Scientist: The target is the peptidase S24/S26A/S26B/S26C domain-containing protein from Ketobacter sp., possibly just one domain of it.

Target sequence: MNVIERLIGIFKVNGKSMLPILAEGDFVITSRLLSKIRSNDLVVVEHPVYGRLVKRVLEVSNDNRLWLCGNNTSSLTPEKIGWINAEDIKGKVYFSIKK

Starting nanobody, numbered sequentially along the chain: QVQLVESGGGLVQPGGSLRLSCAASGFIGLILAMGWYRQAPGKQRELVARFFINGLAQYADSVKGRFTISGDNAKNTVYLQMNSLKPEDTAVYYCNAITLIRGRGFELGEYWGQGTQVTVSS

Predicted structure:
Amino acid sequence: MNVIERLIGIFKVNGKSMLPILAEGDFVITSRLLSKIRSNDLVVVEHPVYGRLVKRVLEVSNDNRLWLCGNNTSSLTPEKIGWINAEDIKGKVYFSIKK
Amino acid sequence: QVQLVESGGGLVQPGGSLRLSCAASGFIGLILAMGWYRQAPGKQRELVARFFINGLAQYADSVKGRFTISGDNAKNTVYLQMNSLKPEDTAVYYCNAITLIRGRGFELGEYWGQGTQVTVSS
Repeated sequence: MNVIERLIGIFKVNGKSMLPILAEGDFVITSRLLSKIRSNDLVVVEHPVYGRLVKRVLEVSNDNRLWLCGNNTSSLTPEKIGWINAEDIKGKVYFSIKK
Repeated sequence: QVQLVESGGGLVQPGGSLRLSCAASGFIGLILAMGWYRQAPGKQRELVARFFINGLAQYADSVKGRFTISGDNAKNTVYLQMNSLKPEDTAVYYCNAITLIRGRGFELGEYWGQGTQVTVSS
């Protein structure tokens, strides 16, 4: 497995918080290369309380923390998620593979 | 160029079993997933099962508990064990591969086999 393969993540989407753009059972392909993450990107993070989440970036702080939301009203609020530190970012979503 | 070679289809009685194989060759880049879709006459092609390079598997609801997908990444080959077959499983089964290709950025490639007939009838 080459270096690029090690930097790619494959994650199953669980739950309904990213409907309609991602449905439960979809898969996302991420890169761990720290490409510039911008507002409106999708990311996979490992939350210390809620575990693995797939969310949309609302804001990137000056120290590269992420403020996140879901895609609908059933999602955890940004306030409940809190700021996400760089070490908790699993990767930026580049592709999805629908069920 | 990528070639997908399916084998293992055939005629079987209801309740029987078949094992499909699909081997990929000639690919460019990394194979992220391989699996099967099926198409019965007059129906749209539907996902049956997909096996990802990291070992995760995906199944259609209609086959869960009866079908098992597995892979041998060293051989670029996936296997579909089909148990408790029903007449409703009758279809042409197409191997499918999703590849990650490096060009000016990351791109997905999608490839299809010729199909193998599975017939479940008395």

Colleague: All the structures and effects on binding we discuss are computed by a model, and none is measured in a laboratory.

Scientist: What does Tyr59Asn do in the nanobody's CDR2?

Colleague: It leaves predicted binding about the same. Tyr59 only grazes the target's Lys99, and asparagine makes no lasting contact, so there seems little to lose. The binder's Lys64 also stops sitting near that like-charged lysine, without evident benefit. The starting design remains the reference against which we compare variants.

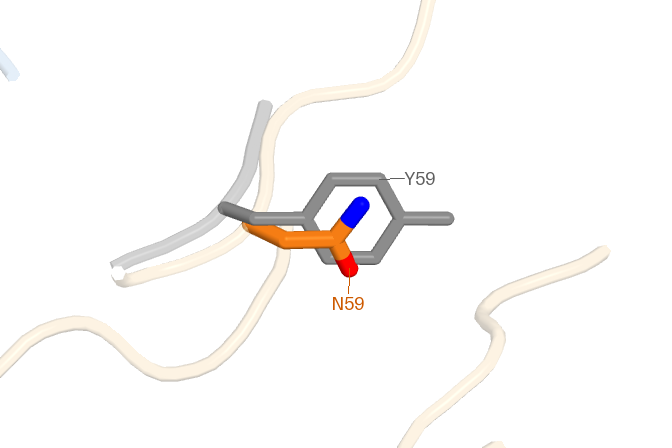
Tyr59Asn, with no target residue near enough to draw; close-ups show the old side chain in gray, the new one in orange and target residues in blue. These views use one predicted model apiece and draw its polar contacts as dashes; the description keeps to bonds found in a majority of the models.

Scientist: And Phe52Asn, in the same loop?

Colleague: That variant is far less likely to bind, by the model. Phe52 rests against Ile10 and Phe27 on the target's strands, and with asparagine the complex cannot be placed reliably. A small polar amide is probably a poor substitute for a ring covering this hydrophobic surface.

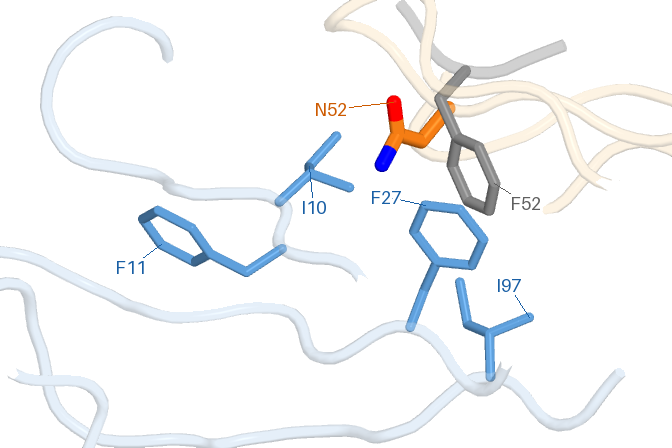
Phe52Asn laid onto the earlier design's pose, with target Ile10, Phe11, Phe27 and Ile97.

Scientist: How does Gln58Leu fare, also in CDR2?

Colleague: It is predicted to diminish binding. Gln58 lies against the target's Phe27 and Lys99, whereas leucine keeps only Phe27. The binder also loses Arg50's contact with target Ile97 and the salt bridge from framework Asp61 to target Lys99, while its Lys64 no longer sits near that lysine. Glutamine's polar tip may help hold the target's tail in place.

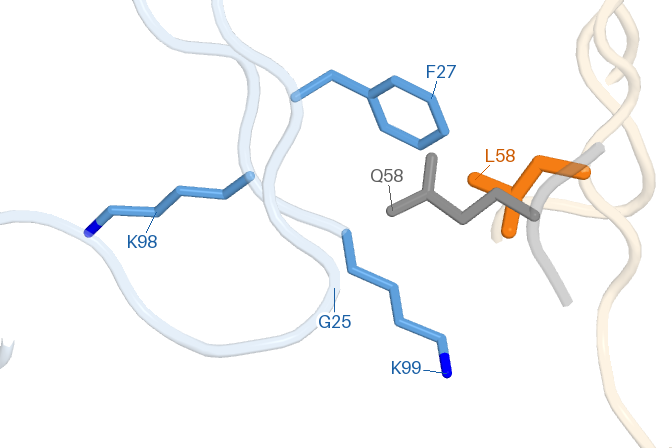
Gln58Leu beside target Gly25, Phe27, Lys98 and Lys99.

Scientist: What about Leu100Gly in CDR3?

Colleague: The model makes it much less likely to bind. Leu100 nestles against the target's Ile8 and Phe95, and the glycine variant has no dependable pose. Removing the side chain presumably leaves a hydrophobic gap and loosens the loop.

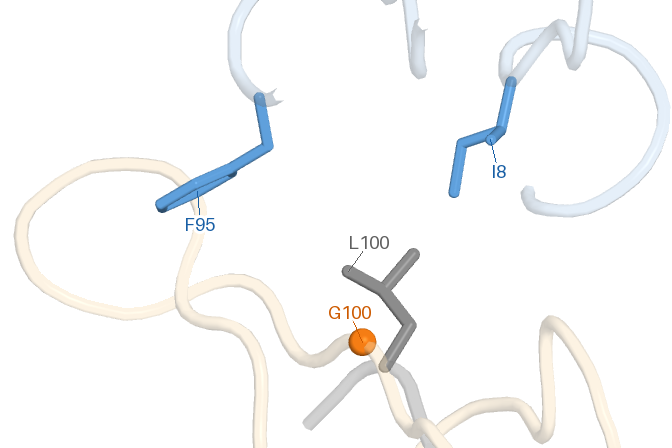
Leu100Gly with target Ile8 and Phe95.

Scientist: Suppose we combine Arg50Glu in CDR2 with Leu100Ser and Leu108Ser in CDR3.

Colleague: Together they are predicted to diminish binding sharply, and the binding arrangement becomes uncertain. In the reference, Arg50 leans on target Ile97, Leu100 on target Ile8 and Phe95, and Leu108 on that same phenylalanine. The serines strip away nonpolar surface and the glutamate reverses a charge, but we cannot divide the blame among them.

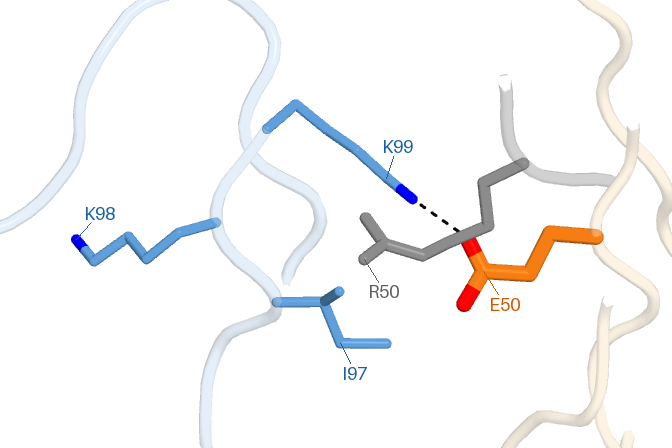
Arg50Glu near target Ile97, Lys98 and Lys99.

Scientist: What happens with Leu30Ile in CDR1?

Colleague: It is about as likely to bind as the reference, by the model. Leu30 sits against Glu5 in the target's helix, while isoleucine just brushes target Ile4. The binder's Lys64 again leaves the vicinity of target Lys99. The particular fit of this leucine seems to matter little, and the reference stays.

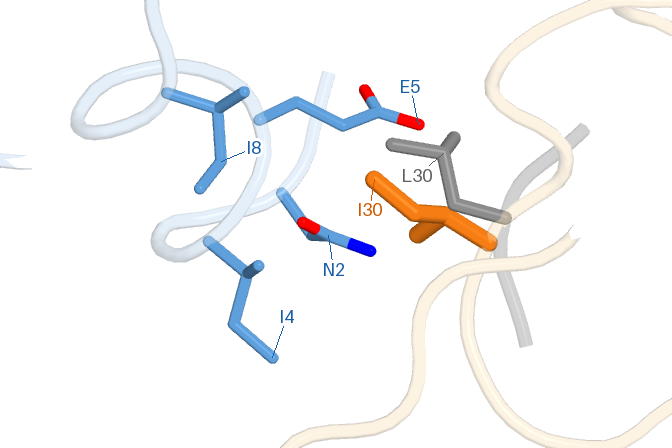
Leu30Ile with target Asn2, Ile4, Glu5 and Ile8.

Scientist: How about Leu32Ile in CDR1, Ala57Thr in CDR2 and Arg102Tyr in CDR3 together?

Colleague: That combination is predicted to boost binding, and it becomes the reference. Ile32 keeps the leucine's contact with target Ile29, and Thr57, like alanine, hardly reaches target Phe27. Tyr102 settles against target Ile4, which arginine only skimmed, and the binder's Lys64 is no longer close to target Lys99. An aromatic ring plausibly suits the hydrophobic side of the helix better than a charged group, though no variant isolates that mutation.

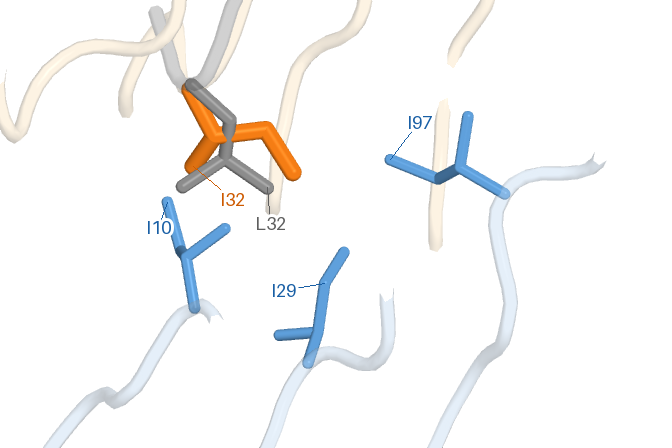
Leu32Ile with target Ile10, Ile29 and Ile97.

Scientist: What does Leu56Val do in CDR2?

Colleague: It makes the nanobody less likely to bind, by the model, so we keep leucine. Both side chains lie against the target's Phe27, and the contacts do not explain the drop. Valine branches right next to the backbone, which might constrain the loop unfavorably.

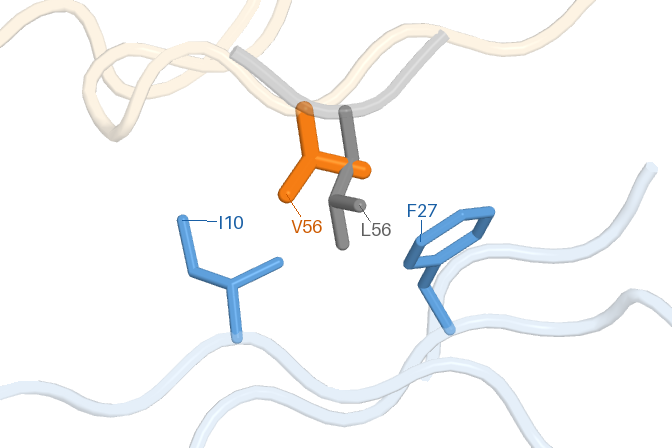
Leu56Val beside target Ile10 and Phe27.

Scientist: Back at binder position 52, what about Phe52Ser?

Colleague: Predicted binding is greatly diminished. Serine still meets target Ile10 but gives up target Phe27. Around it, the binder's Leu47, Arg50 and Leu56 pick up the target's Lys99, Phe27 and Ile10 respectively, while the binder's Asn54 stops resting against that isoleucine. These new contacts apparently cannot replace the ring, which fits the asparagine result.

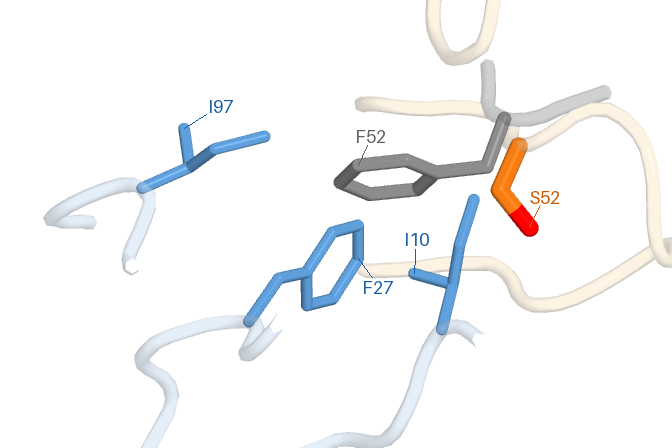
Phe52Ser with target Ile10, Phe27 and Ile97.

Scientist: And Ile101Thr in CDR3?

Colleague: This variant is more likely to bind, by the model, and takes over as the reference. Ile101 has no persistent contact with the target, and threonine only grazes target Ile4. The gains appear elsewhere: the binder's Leu30 now meets target Asn2 and Ile4, and its Ile53 meets target Glu5. A smaller, more polar residue may let the neighboring loops settle against the target's N-terminal end.

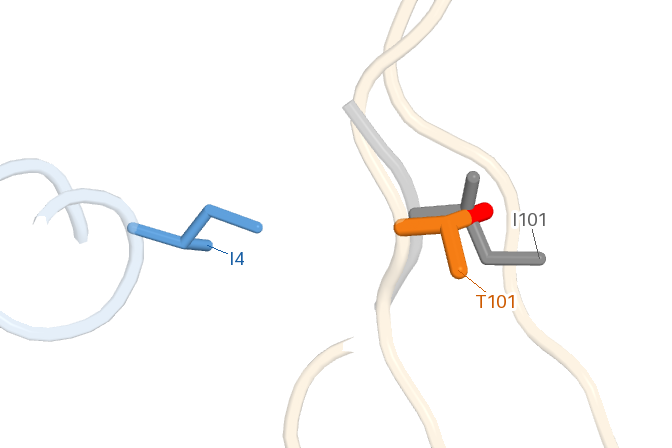
Ile101Thr near target Ile4.

Scientist: What comes of Ile32Met in CDR1 with Phe52Ser and Ile53Met in CDR2?

Colleague: The set is predicted to diminish binding severely. In the reference, Ile32 contacts target Ile29, Phe52 covers target Ile10 and Phe27, and Ile53 touches target Glu5. The variant yields no trustworthy pose. Phe52Ser is very costly by itself and could account for this, so we learn little about the methionines.

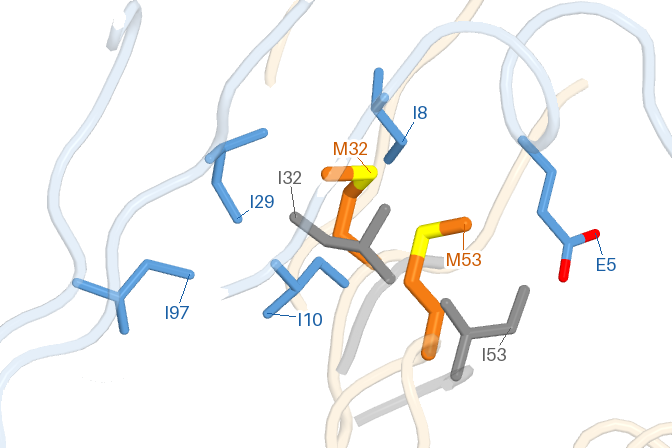
Ile32Met and Ile53Met laid onto the earlier design's pose, with target Glu5, Ile8, Ile10, Ile29 and Ile97.

Scientist: Does Glu107Lys in CDR3 change anything?

Colleague: Predicted binding is essentially unchanged, and the mutation is not kept. Either residue makes only glancing contact with the target's Phe95. Tolerance of a charge reversal suggests that this side chain faces mostly solvent.

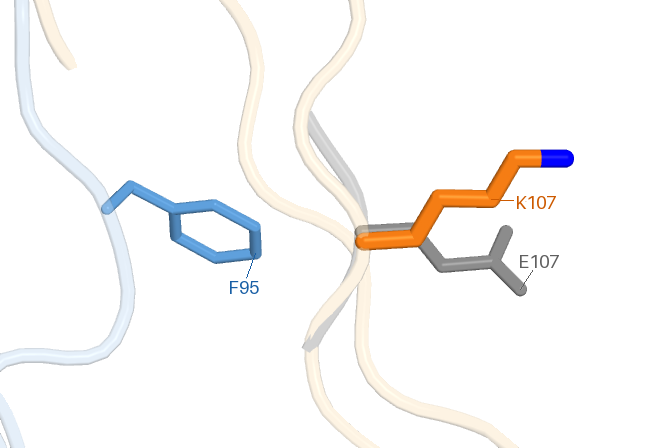
Glu107Lys near target Phe95.

Scientist: What about Phe52Tyr in CDR2 alongside Ile98Thr and Leu100Tyr in CDR3?

Colleague: By the model, that variant is far less likely to bind, and its placement is unreliable. The original residues all meet hydrophobic parts of the target: Phe52 at Ile10 and Phe27, Ile98 at Ile97, and Leu100 at Ile4, Ile8 and Phe95. Each mutation brings a hydroxyl that could be costly to bury, and tyrosine may be too bulky at binder position 100. Their separate effects are unknown.

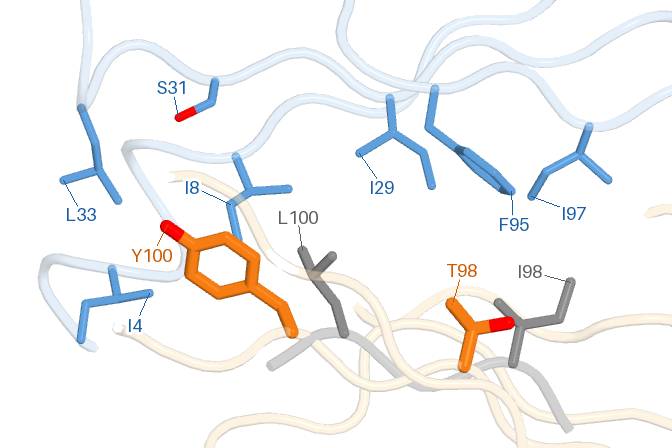
Leu100Tyr and Ile98Thr with target Ile4, Ile8, Ile29, Phe95 and Ile97.

Scientist: How does Thr57Met do in CDR2?

Colleague: It is predicted neither to boost nor to diminish binding appreciably. Like threonine, methionine has only a marginal contact with target Phe27, so its extra length seems to find nothing useful. Threonine stays.

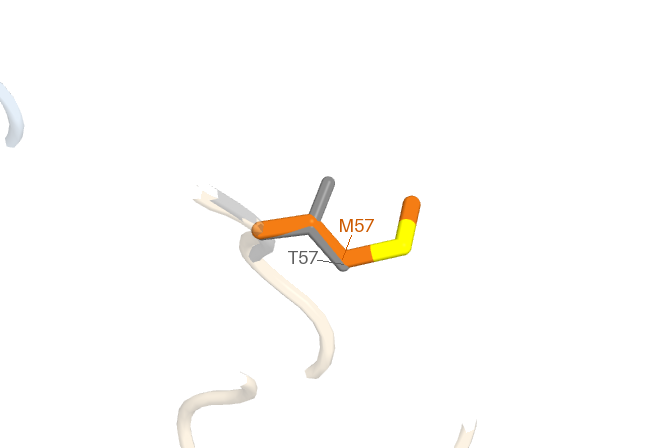
Thr57Met, with no target residue close enough to be drawn.

Scientist: And Leu56Gly, next door?

Colleague: It is predicted to boost binding and gives us a new reference. Glycine gives up most of leucine's contact with target Phe27, but the surroundings rearrange. The binder's Gln58 forms a hydrogen bond to the backbone of target Ile97, its Phe52 trades target Ile10 for Ile97, and its Gly29 gains a backbone hydrogen bond to target Asn2. Since valine does worse than leucine, smaller is not simply better. Glycine's backbone freedom, or the complete absence of a side chain, may let CDR2 seat differently.

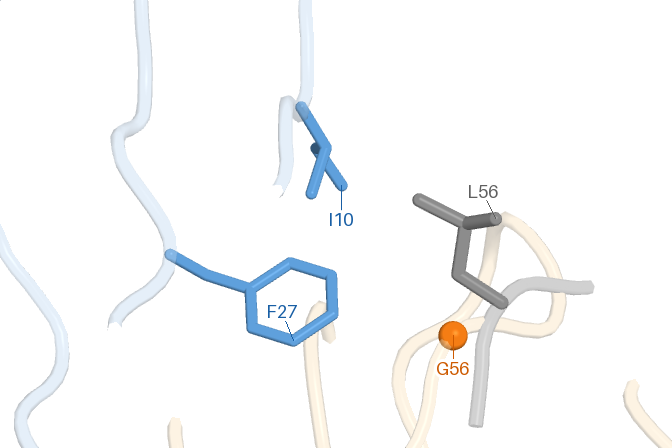
Leu56Gly beside target Ile10 and Phe27.

Scientist: What does Asn54Trp do in that loop?

Colleague: The nanobody becomes much less likely to bind, by the model. Asn54 lies against target Ile10 and forms a hydrogen bond to its backbone, while the tryptophan variant has no credible pose. The large ring probably cannot reproduce that bond and may crowd the target's strand.

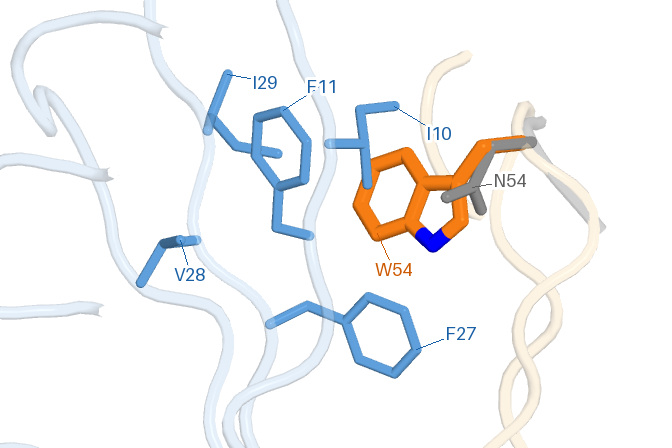
Asn54Trp laid onto the earlier design's pose, with target Ile10, Phe11, Phe27, Val28 and Ile29.

Scientist: How about Phe106Ile in CDR3?

Colleague: That is predicted to diminish binding. Phe106 spans the target's Ile8, Ser31, Tyr94 and Phe95, whereas isoleucine keeps the aromatic partners, loses the others and reaches target Leu34. The binder's Tyr102 gains contact with target Leu7 and a hydrogen bond to target Ser31, and its Phe52 regains target Ile10. However, the binder's Gly29 loses its bond to target Asn2, and its Leu100 leaves target Ile4. A broad, flat ring seems to fill this site better, so phenylalanine stays.

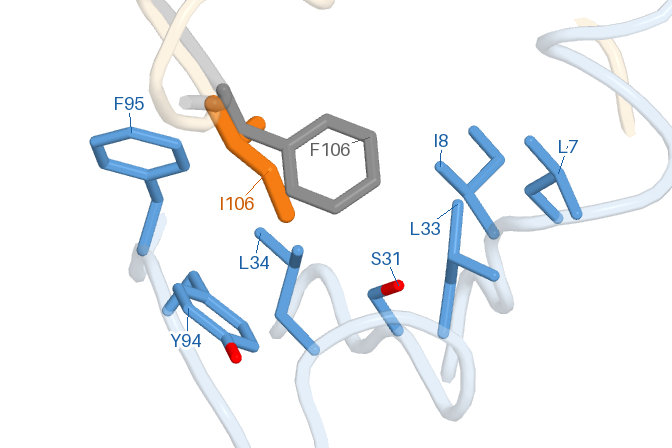
Phe106Ile with target Leu7, Ile8, Ser31, Leu34, Tyr94 and Phe95.

Scientist: And Ile32Val in CDR1?

Colleague: The model finds it about equally likely to bind. Isoleucine sits against target Ile29, while the shorter valine only lightly touches target Ile8, Ile10 and Ile29. A snug fit here appears dispensable, though the reference keeps isoleucine.

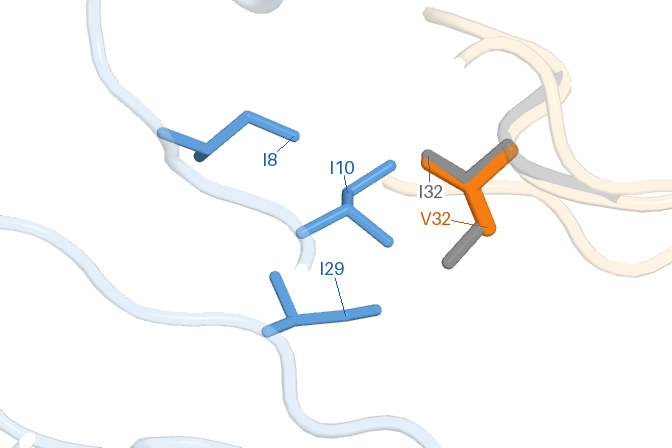
Ile32Val with target Ile8, Ile10 and Ile29.

Scientist: What about Gly56Tyr in CDR2?

Colleague: It is less likely to bind, by the model. Tyrosine lies against target Phe27, which glycine scarcely reaches, and the binder's Phe52 returns to target Ile10. But the binder loses Gln58's hydrogen bond to target Ile97 and Asp61's salt bridge to target Lys99. As with leucine and valine, a side chain here seems to hinder the arrangement that glycine allows.

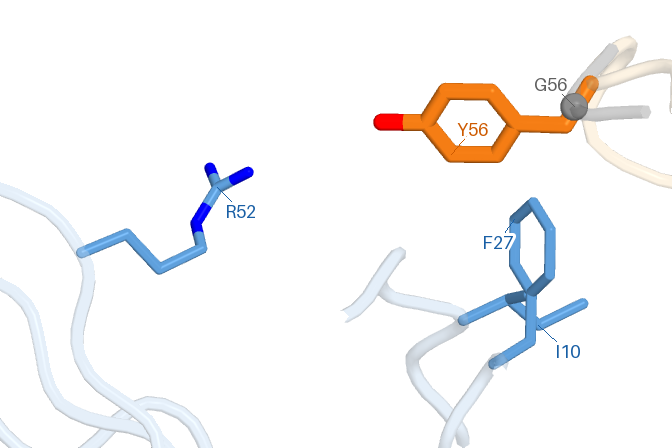
Gly56Tyr with target Ile10, Phe27 and Arg52.

Scientist: Which design comes out best overall?

Colleague: The one carrying Leu32Ile, Leu56Gly, Ala57Thr, Ile101Thr and Arg102Tyr. By the model, it is far more likely to bind than the starting nanobody, and its interface is predicted with confidence.

Final sequence: QVQLVESGGGLVQPGGSLRLSCAASGFIGLIIAMGWYRQAPGKQRELVARFFINGGTQYADSVKGRFTISGDNAKNTVYLQMNSLKPEDTAVYYCNAITLTYGRGFELGEYWGQGTQVTVSS

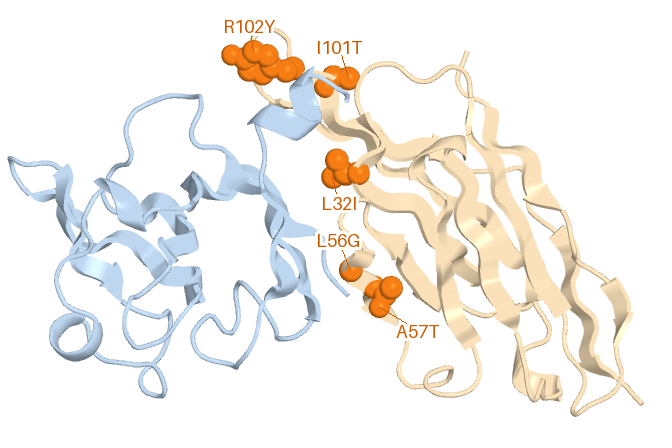
The whole final complex, with the target in pale blue, the binder in pale orange and side chains that differ from the start as orange spheres.

Scientist: So what does this target want from a binder?

Colleague: The predictions favor hydrophobic cover for its strands and nearby helix. The clearest anchors on the binder are Phe52 against target Phe27 and Ile97, Leu100 against target Ile4, Ile8 and Phe95, and Phe106 beside target Tyr94 and Phe95. The binder's Ile98, Tyr102 and Leu108 extend that cover, although none is tested alone.

At the edges, the model favors well-placed polar groups: binder Asn54 bonding to the backbone of target Ile10, binder Gln58 to the backbone of target Gly25 and Ile97, and binder Asp61 pairing with target Lys99. It also prefers glycine at binder position 56 and threonine at 101, apparently because they let other residues fit better. Binder positions 30, 32, 57, 59 and 107 tolerate the single mutations tried.

The predictions argue against small polar residues at binder position 52, removing the side chain at 100, and replacing the ring at 106 with isoleucine. They also discourage a bulky ring at 54, leucine at 58, and adding a side chain at 56, even one that makes a contact of its own.